A tyrosine on a strand of a bacterial pyridoxamine 5'-phosphate oxidase N-terminal domain-containing protein gives this binding site an aromatic landmark. The site also takes in a loop carrying an arginine and a helical stretch that mixes greasy and charged side chains. The binder is an 83-residue minibinder that meets this target with two helices and the loop between them.

The target sequence is: MNSNRRDLIRMTDEEMRLFIEEQKSLQVSCVGSDGWPHLTTLWFAIVDQKIVFETYTRSQKIINLQRNPHITVLLEDGTVYEKLRGVMIKGEAILESKPENVEKYAKAVMIRNQPEYGEEILSEAAKQMSLKRTAVIVEPNEVVSWDHTKLGGTY

The starting binder is: SAIVIAILAAGLKAFDKIVDKFLDRDDDAERQFNKYAVAIIRAAAIDMKEGTPEAIREQSEKIARTVADADEYAKKYKREHGQ

In silico complex, binder last:
């Protein structure tokens, strides 16, 4: 039973895709210059089946990822044990800083999180904000998932 | 509308000049500047549905105030951190 517990609660690829689509915030961890894990929370999008986010080029997380591209991201929800769900991804950060390419990712993030603002506004915002920002594409190396609702009918 | 888009673009350009003068690897400062950027975009997005001259004026005033708040924050931050 213990050897199968992780298999019992693992999400299928489709379950994971739907779960990720449901989440708003991404927890992002990278290696700081002092060796401590740096951890932040931010909005994200899914582009070409990869998790992407964007932030100021001069931010601490971009500085850290330029030095060491190892990145761990986490999506999770649930407030009671029986309903806990999560996806953790360890991978490599691919950095994109060309404004025309950043604009694509910035727009995707804004549309996903603030669709009510409308295409015209968000297109202009993405264009302007891309001038000072870097996009991060997460290339996954290892994926771990759990869905505790799968325990309710399984021994 | 073209007018709302022009106002948004001008506001974000003014905001970016403040960010250029003040970029620090401080997570709290980054978080605060992100809040200002979202507020500028929201002001344009909310007033766009109405499109009246009054709404456009109100939008422009909110954006100008948010840019001013960002400038005040940057000046306070520099005083407190010896810049």
């Amino acid at each position: 039973m213990n050897s199968n517990r992780r298999d019992l609660i693992r999400m299928t690829d489709e379950e994971m895709r739907l779960f990720i689509e449901e989440q708003k915030s991404l927890q992002v961890s990278c290696v700081g210059s002092d060796g401590w894990p740096h951890l932040t929370t931010l909005w994200f999008a899914i582009v070409d089946q990869k998790i992407v986010f964007e932030t100021y080029t001069r931010s601490q997380k971009i500085i850290n990822l330029q030095r060491n591209p190892h990145i761990t991201v986490l999506l999770e929800d649930g407030t009671v044990y029986e309903k806990l769900r999560g996806v953790m991804i360890k991978g490599e950060a691919i950095l994109e800083s060309k404004p025309e390419n950043v604009e694509k990712y910035a727009k995707a993030v804004m549309i996903r999180n603030q669709p009510e603002y409308g295409e015209e506004i968000l297109s202009e915002a993405a264009k302007q904000m891309s001038l000072k920002r870097t996009a991060v594409i997460v290339e996954p190396n290892e994926v771990v998932s759990w869905d505790h609702t799968k325990l309710g009918g399984t021994y | 509308s073209a007018i709302v888009i022009a106002i948004l673009a001008a506001g974000l350009k003014a905001f970016d000049k403040i960010v250029d003068k003040f970029l620090d690897r401080d997570d709290d400062a980054e978080r605060q500047f992100n809040k200002y950027a979202v507020a500028i975009i929201r002001a344009a997005a909310i007033d766009m549905k109405e499109g009246t001259p009054e709404a456009i004026r109100e939008q422009s005033e909110k954006i100008a105030r948010t840019v001013a708040d960002a400038d005040e924050y940057a000046k306070k931050y520099k005083r407190e951190h010896g810049q």

All structures and outcomes here are computed rather than measured, so read every effect on binding as a prediction. Each trial makes one mutation in the template, meaning the best design so far, and is compared with it.

What does N to M at position 34 do to the binder's second helix? The variant ranks far worse. The asparagine forms a hydrogen bond with target R133, which methionine is poorly equipped to replace. The variant cannot be placed reliably on the target, so blaming that bond remains an inference.

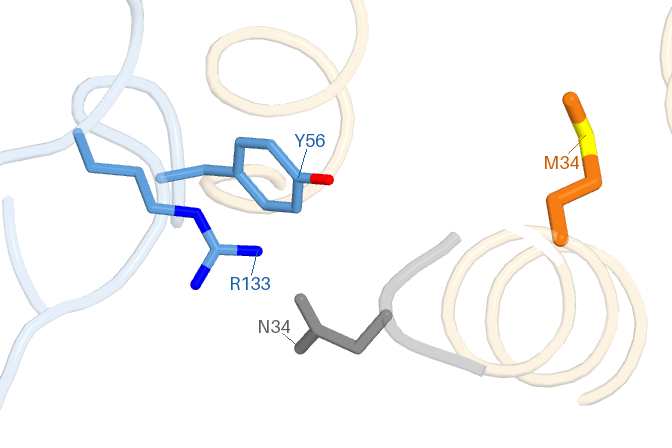
N to M at position 34, overlaid on the template's pose, with the old side chain gray, the new one orange and target Y56 and R133 blue. These views use one predicted model apiece and draw its polar contacts as dashes; the text counts only contacts that most of the models share.

How does L to D at position 8, in the first helix, fare? It is predicted to be severely damaging. The leucine rests against target I121 and E124, while the aspartate variant finds no dependable binding arrangement. A short acid probably both gives up nonpolar contact and repels the glutamate.

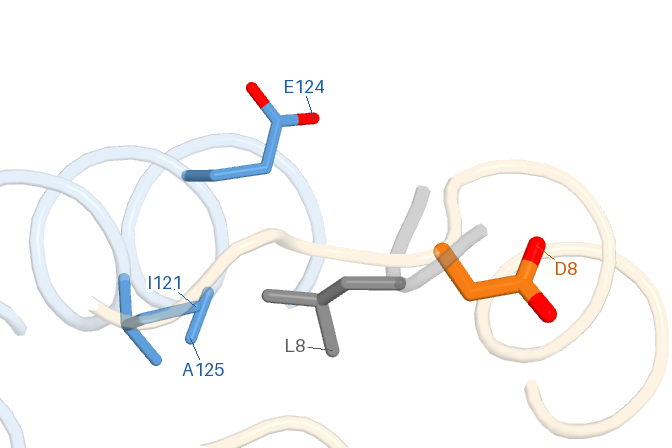
L to D at position 8, overlaid on the template's pose, near target I121, E124 and A125.

What about I to F at position 41, in the second helix? This ranks far worse. The isoleucine touches target Y117 and A125, and phenylalanine reaches M110 and M129 as well. Those added contacts do not explain the drop, though the ring may be too bulky here.

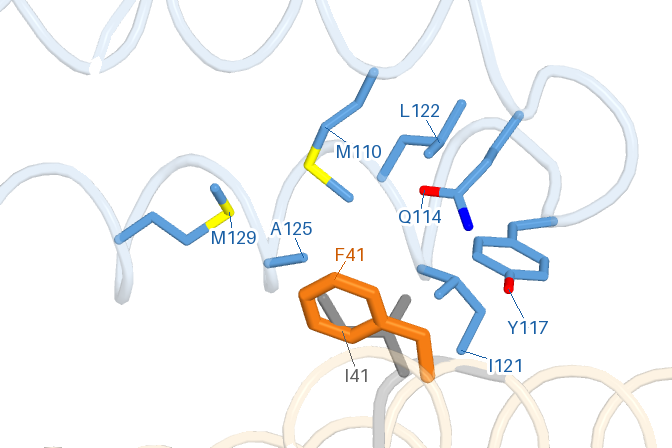
I to F at position 41 among target M110, Y117, A125 and M129.

What follows from R to I at position 25, in the binder's loop? The design ranks better and becomes the template. Where arginine lies against target Q60 and I63, isoleucine settles against Y56 and R58, and its backbone hydrogen-bonds to the backbones of R58 and Q60.

Binder D20 and F22 also gain backbone hydrogen bonds with target R58, while binder L23 loses touch with it. Removing a positive charge near the target's arginine may let the two loops fit more closely.

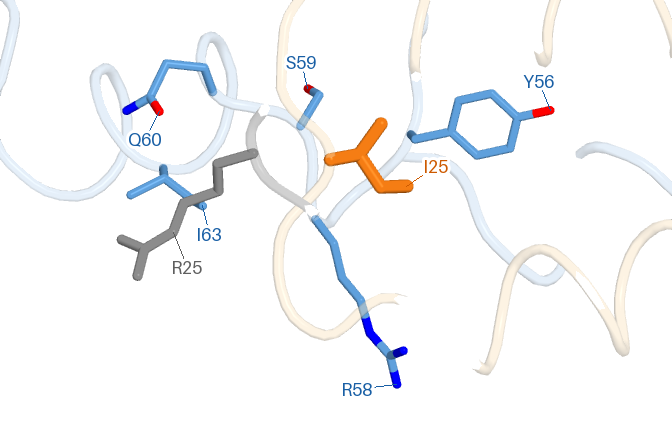
R to I at position 25 with target Y56, R58, Q60 and I63.

Does K to R at position 13 matter? The ranking is essentially unchanged, and the template keeps its lysine. Both positive side chains only graze target Q128 from the first helix, so little seems to be at stake.

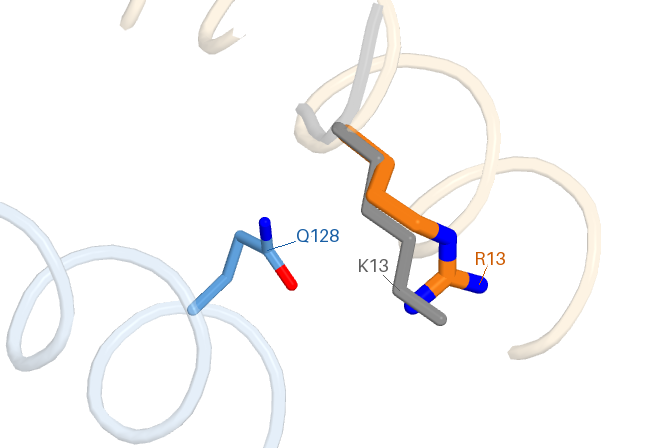
K to R at position 13 beside target Q128.

Where does L to R at position 8 land? It ranks far worse. Arginine keeps the leucine's contact with target I121 but loses E124, forming no salt bridge despite the opposite charges. Binder I5 also parts from target E120 and I121, and binder A9 from target E124, suggesting that this end of the helix is unseated.

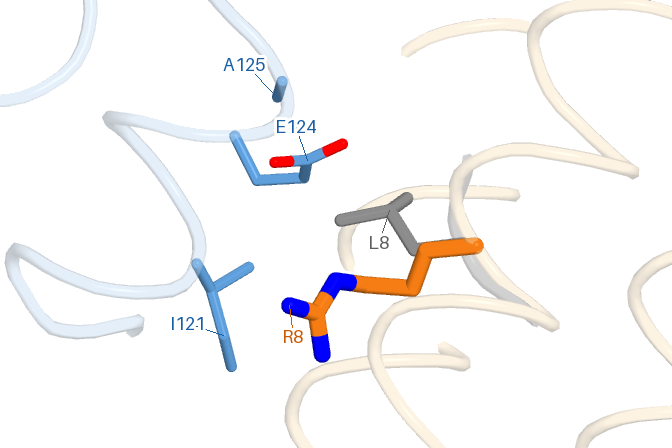
L to R at position 8 with target I121, E124 and A125.

What is the effect of I to N at position 5, early in the first helix? It is predicted to be tolerated, leaving the template as it is. The isoleucine touches target E120, I121 and E124. Asparagine drops I121 but adds a hydrogen bond to E120, and binder L8 picks up target A125, in what looks like an even trade.

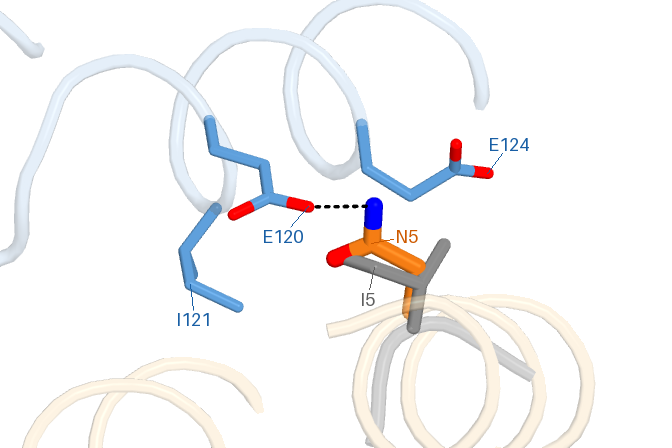
I to N at position 5 facing target E120, I121 and E124.

And R to V at position 42, in the second helix? The variant ranks about level and is not carried forward. Either side chain leans on target Y117, so that contact appears not to need arginine's charge or length.

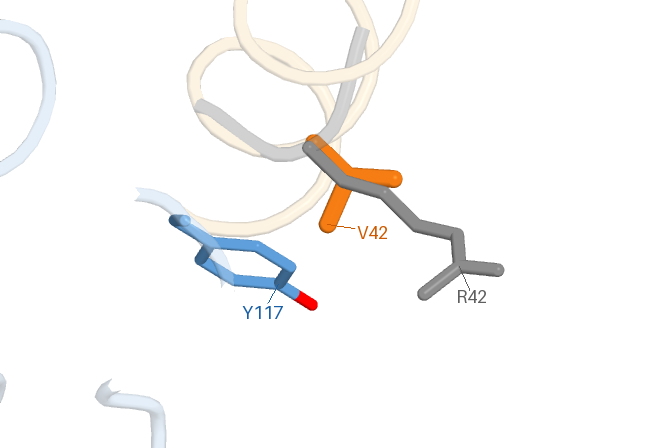
R to V at position 42 next to target Y117.

How does the design respond to L to F at position 8? It ranks worse. The ring retains the leucine's contacts with target I121 and E124 and adds A125, but binder D16 loses its contact with target K132. Greasiness alone seems insufficient, and the larger, flatter shape may shift the helix.

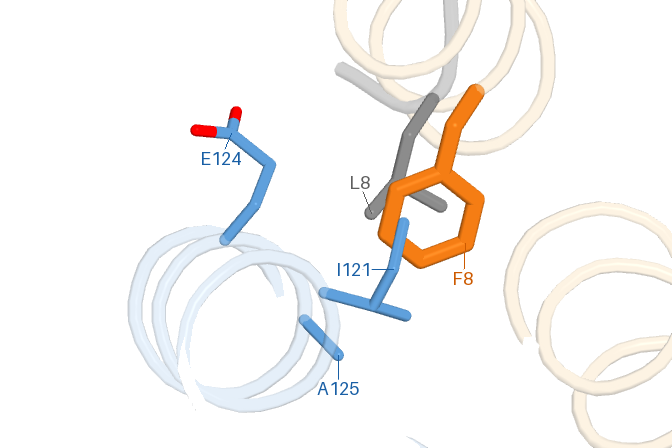
L to F at position 8 alongside target I121, E124 and A125.

What happens with E to D at position 30, in the second helix? The mutation is predicted to be tolerated, and the template stays. Both acids hydrogen-bond to target T55 and form a salt bridge with K61, so the shorter one still reaches its partners.

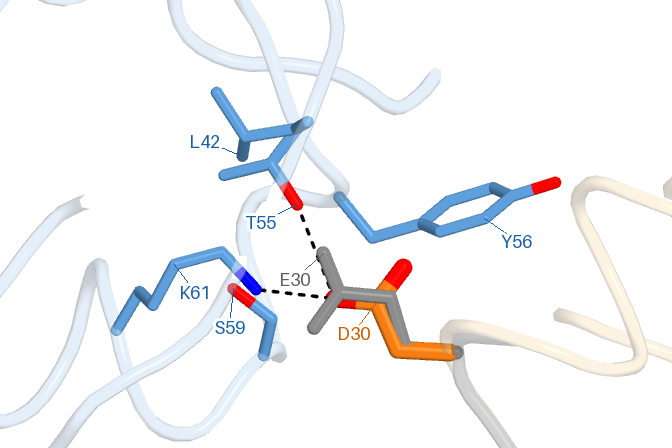
E to D at position 30 with target T55, Y56 and K61.

What comes of N to D at position 34? It ranks about the same and is not kept. The hydrogen bond to target R133 becomes a salt bridge. Set beside the methionine result, this suggests that a small polar partner for the arginine matters more than a charge.

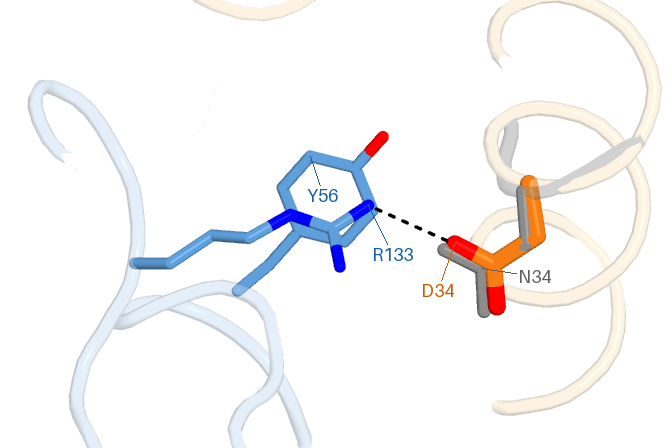
N to D at position 34 near target Y56 and R133.

Does A to Q at position 9, in the first helix, move the ranking? Hardly at all, so alanine stays. A simple contact with target E124 gives way to a hydrogen bond, whose benefit may be offset by the cost of ordering a flexible side chain and shedding its water.

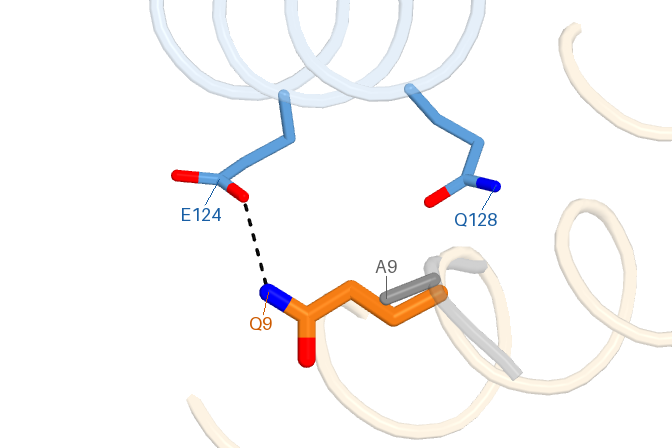
A to Q at position 9 with target E124 and Q128.

How does L to H at position 8 compare? It is predicted to be damaging. Histidine touches target E124 and A125 but gives up the leucine's contact with I121, which also trades binder A45 for binder A44. A polar ring is probably a poor match for that aliphatic surface.

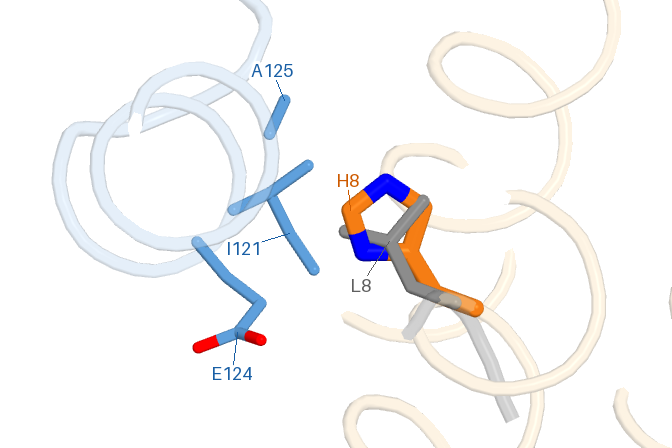
L to H at position 8 near target I121, E124 and A125.

What does D to V at position 24 do in the binder's loop? This variant ranks better and takes over as the template. Aspartate only skims target R58 and I63, whereas valine nestles against I63. The likely gain is a nonpolar partner for a nonpolar target residue.

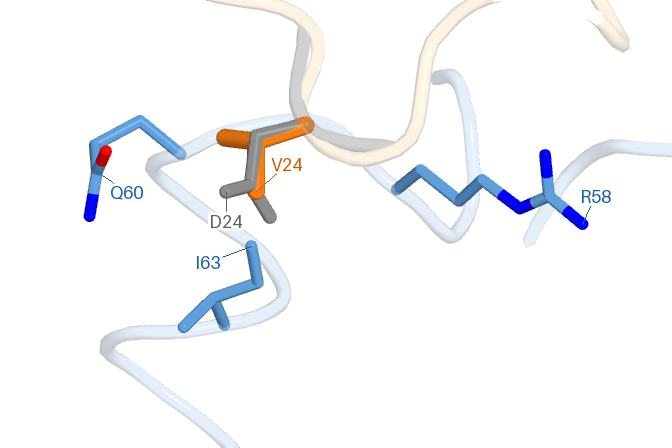
D to V at position 24 with target R58, Q60 and I63.

What about V to W at position 38, in the second helix? The ranking holds steady, and valine remains. Valine scarcely reaches target Q114, while tryptophan spreads across W43, M110, Q114, Y117 and L122. Binder I46 gains target Y117 as binder M48 loses target I121. The contacts leave it unclear why so much new surface brings no predicted benefit.

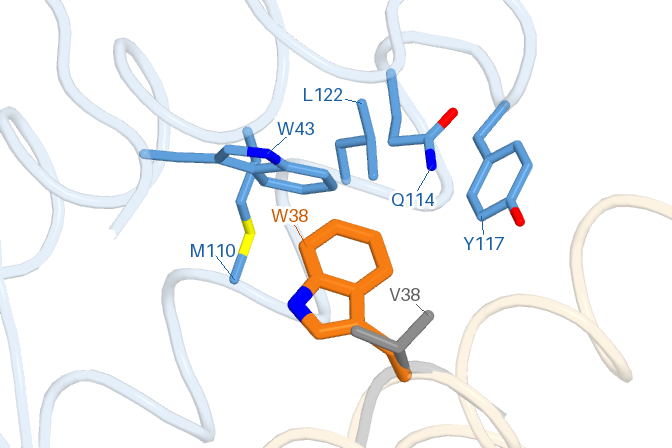
V to W at position 38 among target W43, M110, Q114, Y117 and L122.

How does D to L at position 16, in the first helix, turn out? It is predicted to be advantageous and joins the template. Aspartate lies against target K132 without a salt bridge, and leucine keeps that contact while adding M129. Leucine plausibly suits both the methionine and the lysine's hydrocarbon stem.

Elsewhere, binder D20 gains a salt bridge with target R58. Target Y56 gains a contact with binder E30 and a backbone hydrogen bond with binder F33.

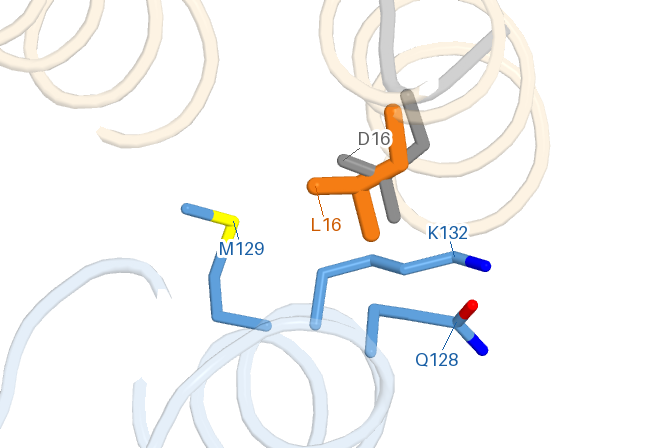
D to L at position 16 beside target Q128, M129 and K132.

What results from L to K at position 8? The design ranks far worse. Leucine's contacts with target I121 and E124 vanish, and lysine makes no lasting ones of its own. Target I121 also loses binder I5, though it gains binder A44. As with arginine, a positive charge appears to be no substitute for a snug nonpolar fit.

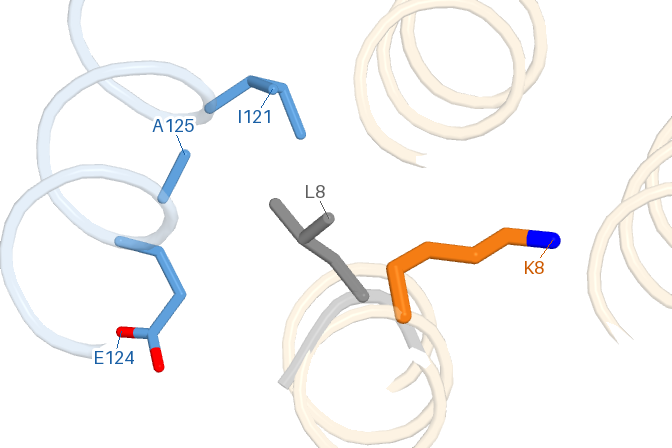
L to K at position 8 with target I121, E124 and A125.

How does the loop take I to H at position 25? The variant ranks worse. Histidine merely brushes target Q60, giving up the isoleucine's contacts with Y56 and R58 and its backbone hydrogen bonds. Binder F22, V24 and M48 also lose their interactions with target R58, I63 and I121, respectively. New contacts from binder L23, D27 and I46 to target R58, T40 and Y117 apparently fail to compensate.

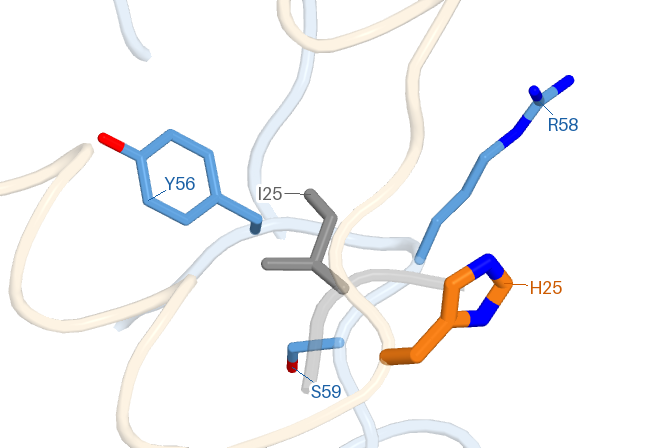
I to H at position 25 near target Y56, R58 and S59.

The best design overall carries R to I at position 25, D to V at position 24 and D to L at position 16. It ranks far better than the start, and its interface is predicted with confidence.

Its sequence is: SAIVIAILAAGLKAFLKIVDKFLVIDDDAERQFNKYAVAIIRAAAIDMKEGTPEAIREQSEKIARTVADADEYAKKYKREHGQ

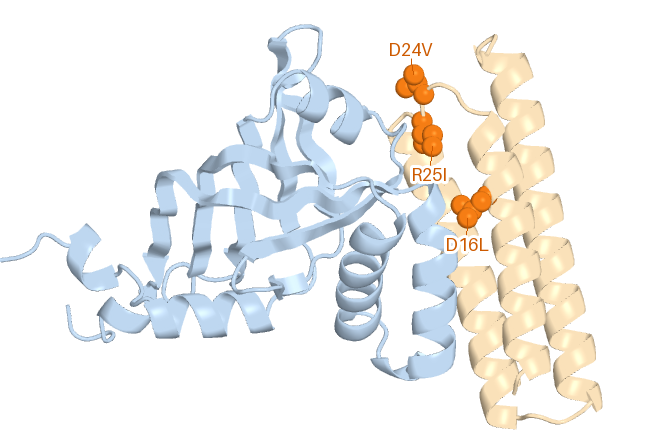
The whole final complex, with the target pale blue, the binder pale orange and the side chains that differ from the start as orange spheres.

For this target, the predictions favor medium-sized aliphatic side chains against the helical stretch. Binder L8 meets target I121 and E124, binder L16 meets target M129 and K132, and binder I41 meets target Y117 and A125. In the binder's loop they favor branched nonpolar residues, with V24 against target I63 and I25 against target Y56 and R58, where the two backbones can hydrogen-bond.

Polar groups appear to belong at binder position 30, where either acid pairs with target T55 and K61, and at position 34, where asparagine or aspartate engages target R133. Binder positions 5, 9, 13, 38 and 42 each tolerate the one alternative tried. The predictions argue against charges or rings at position 8, arginine or histidine at 25, methionine at 34 and phenylalanine at 41, and they give no reason to add bulk simply to touch more of the target.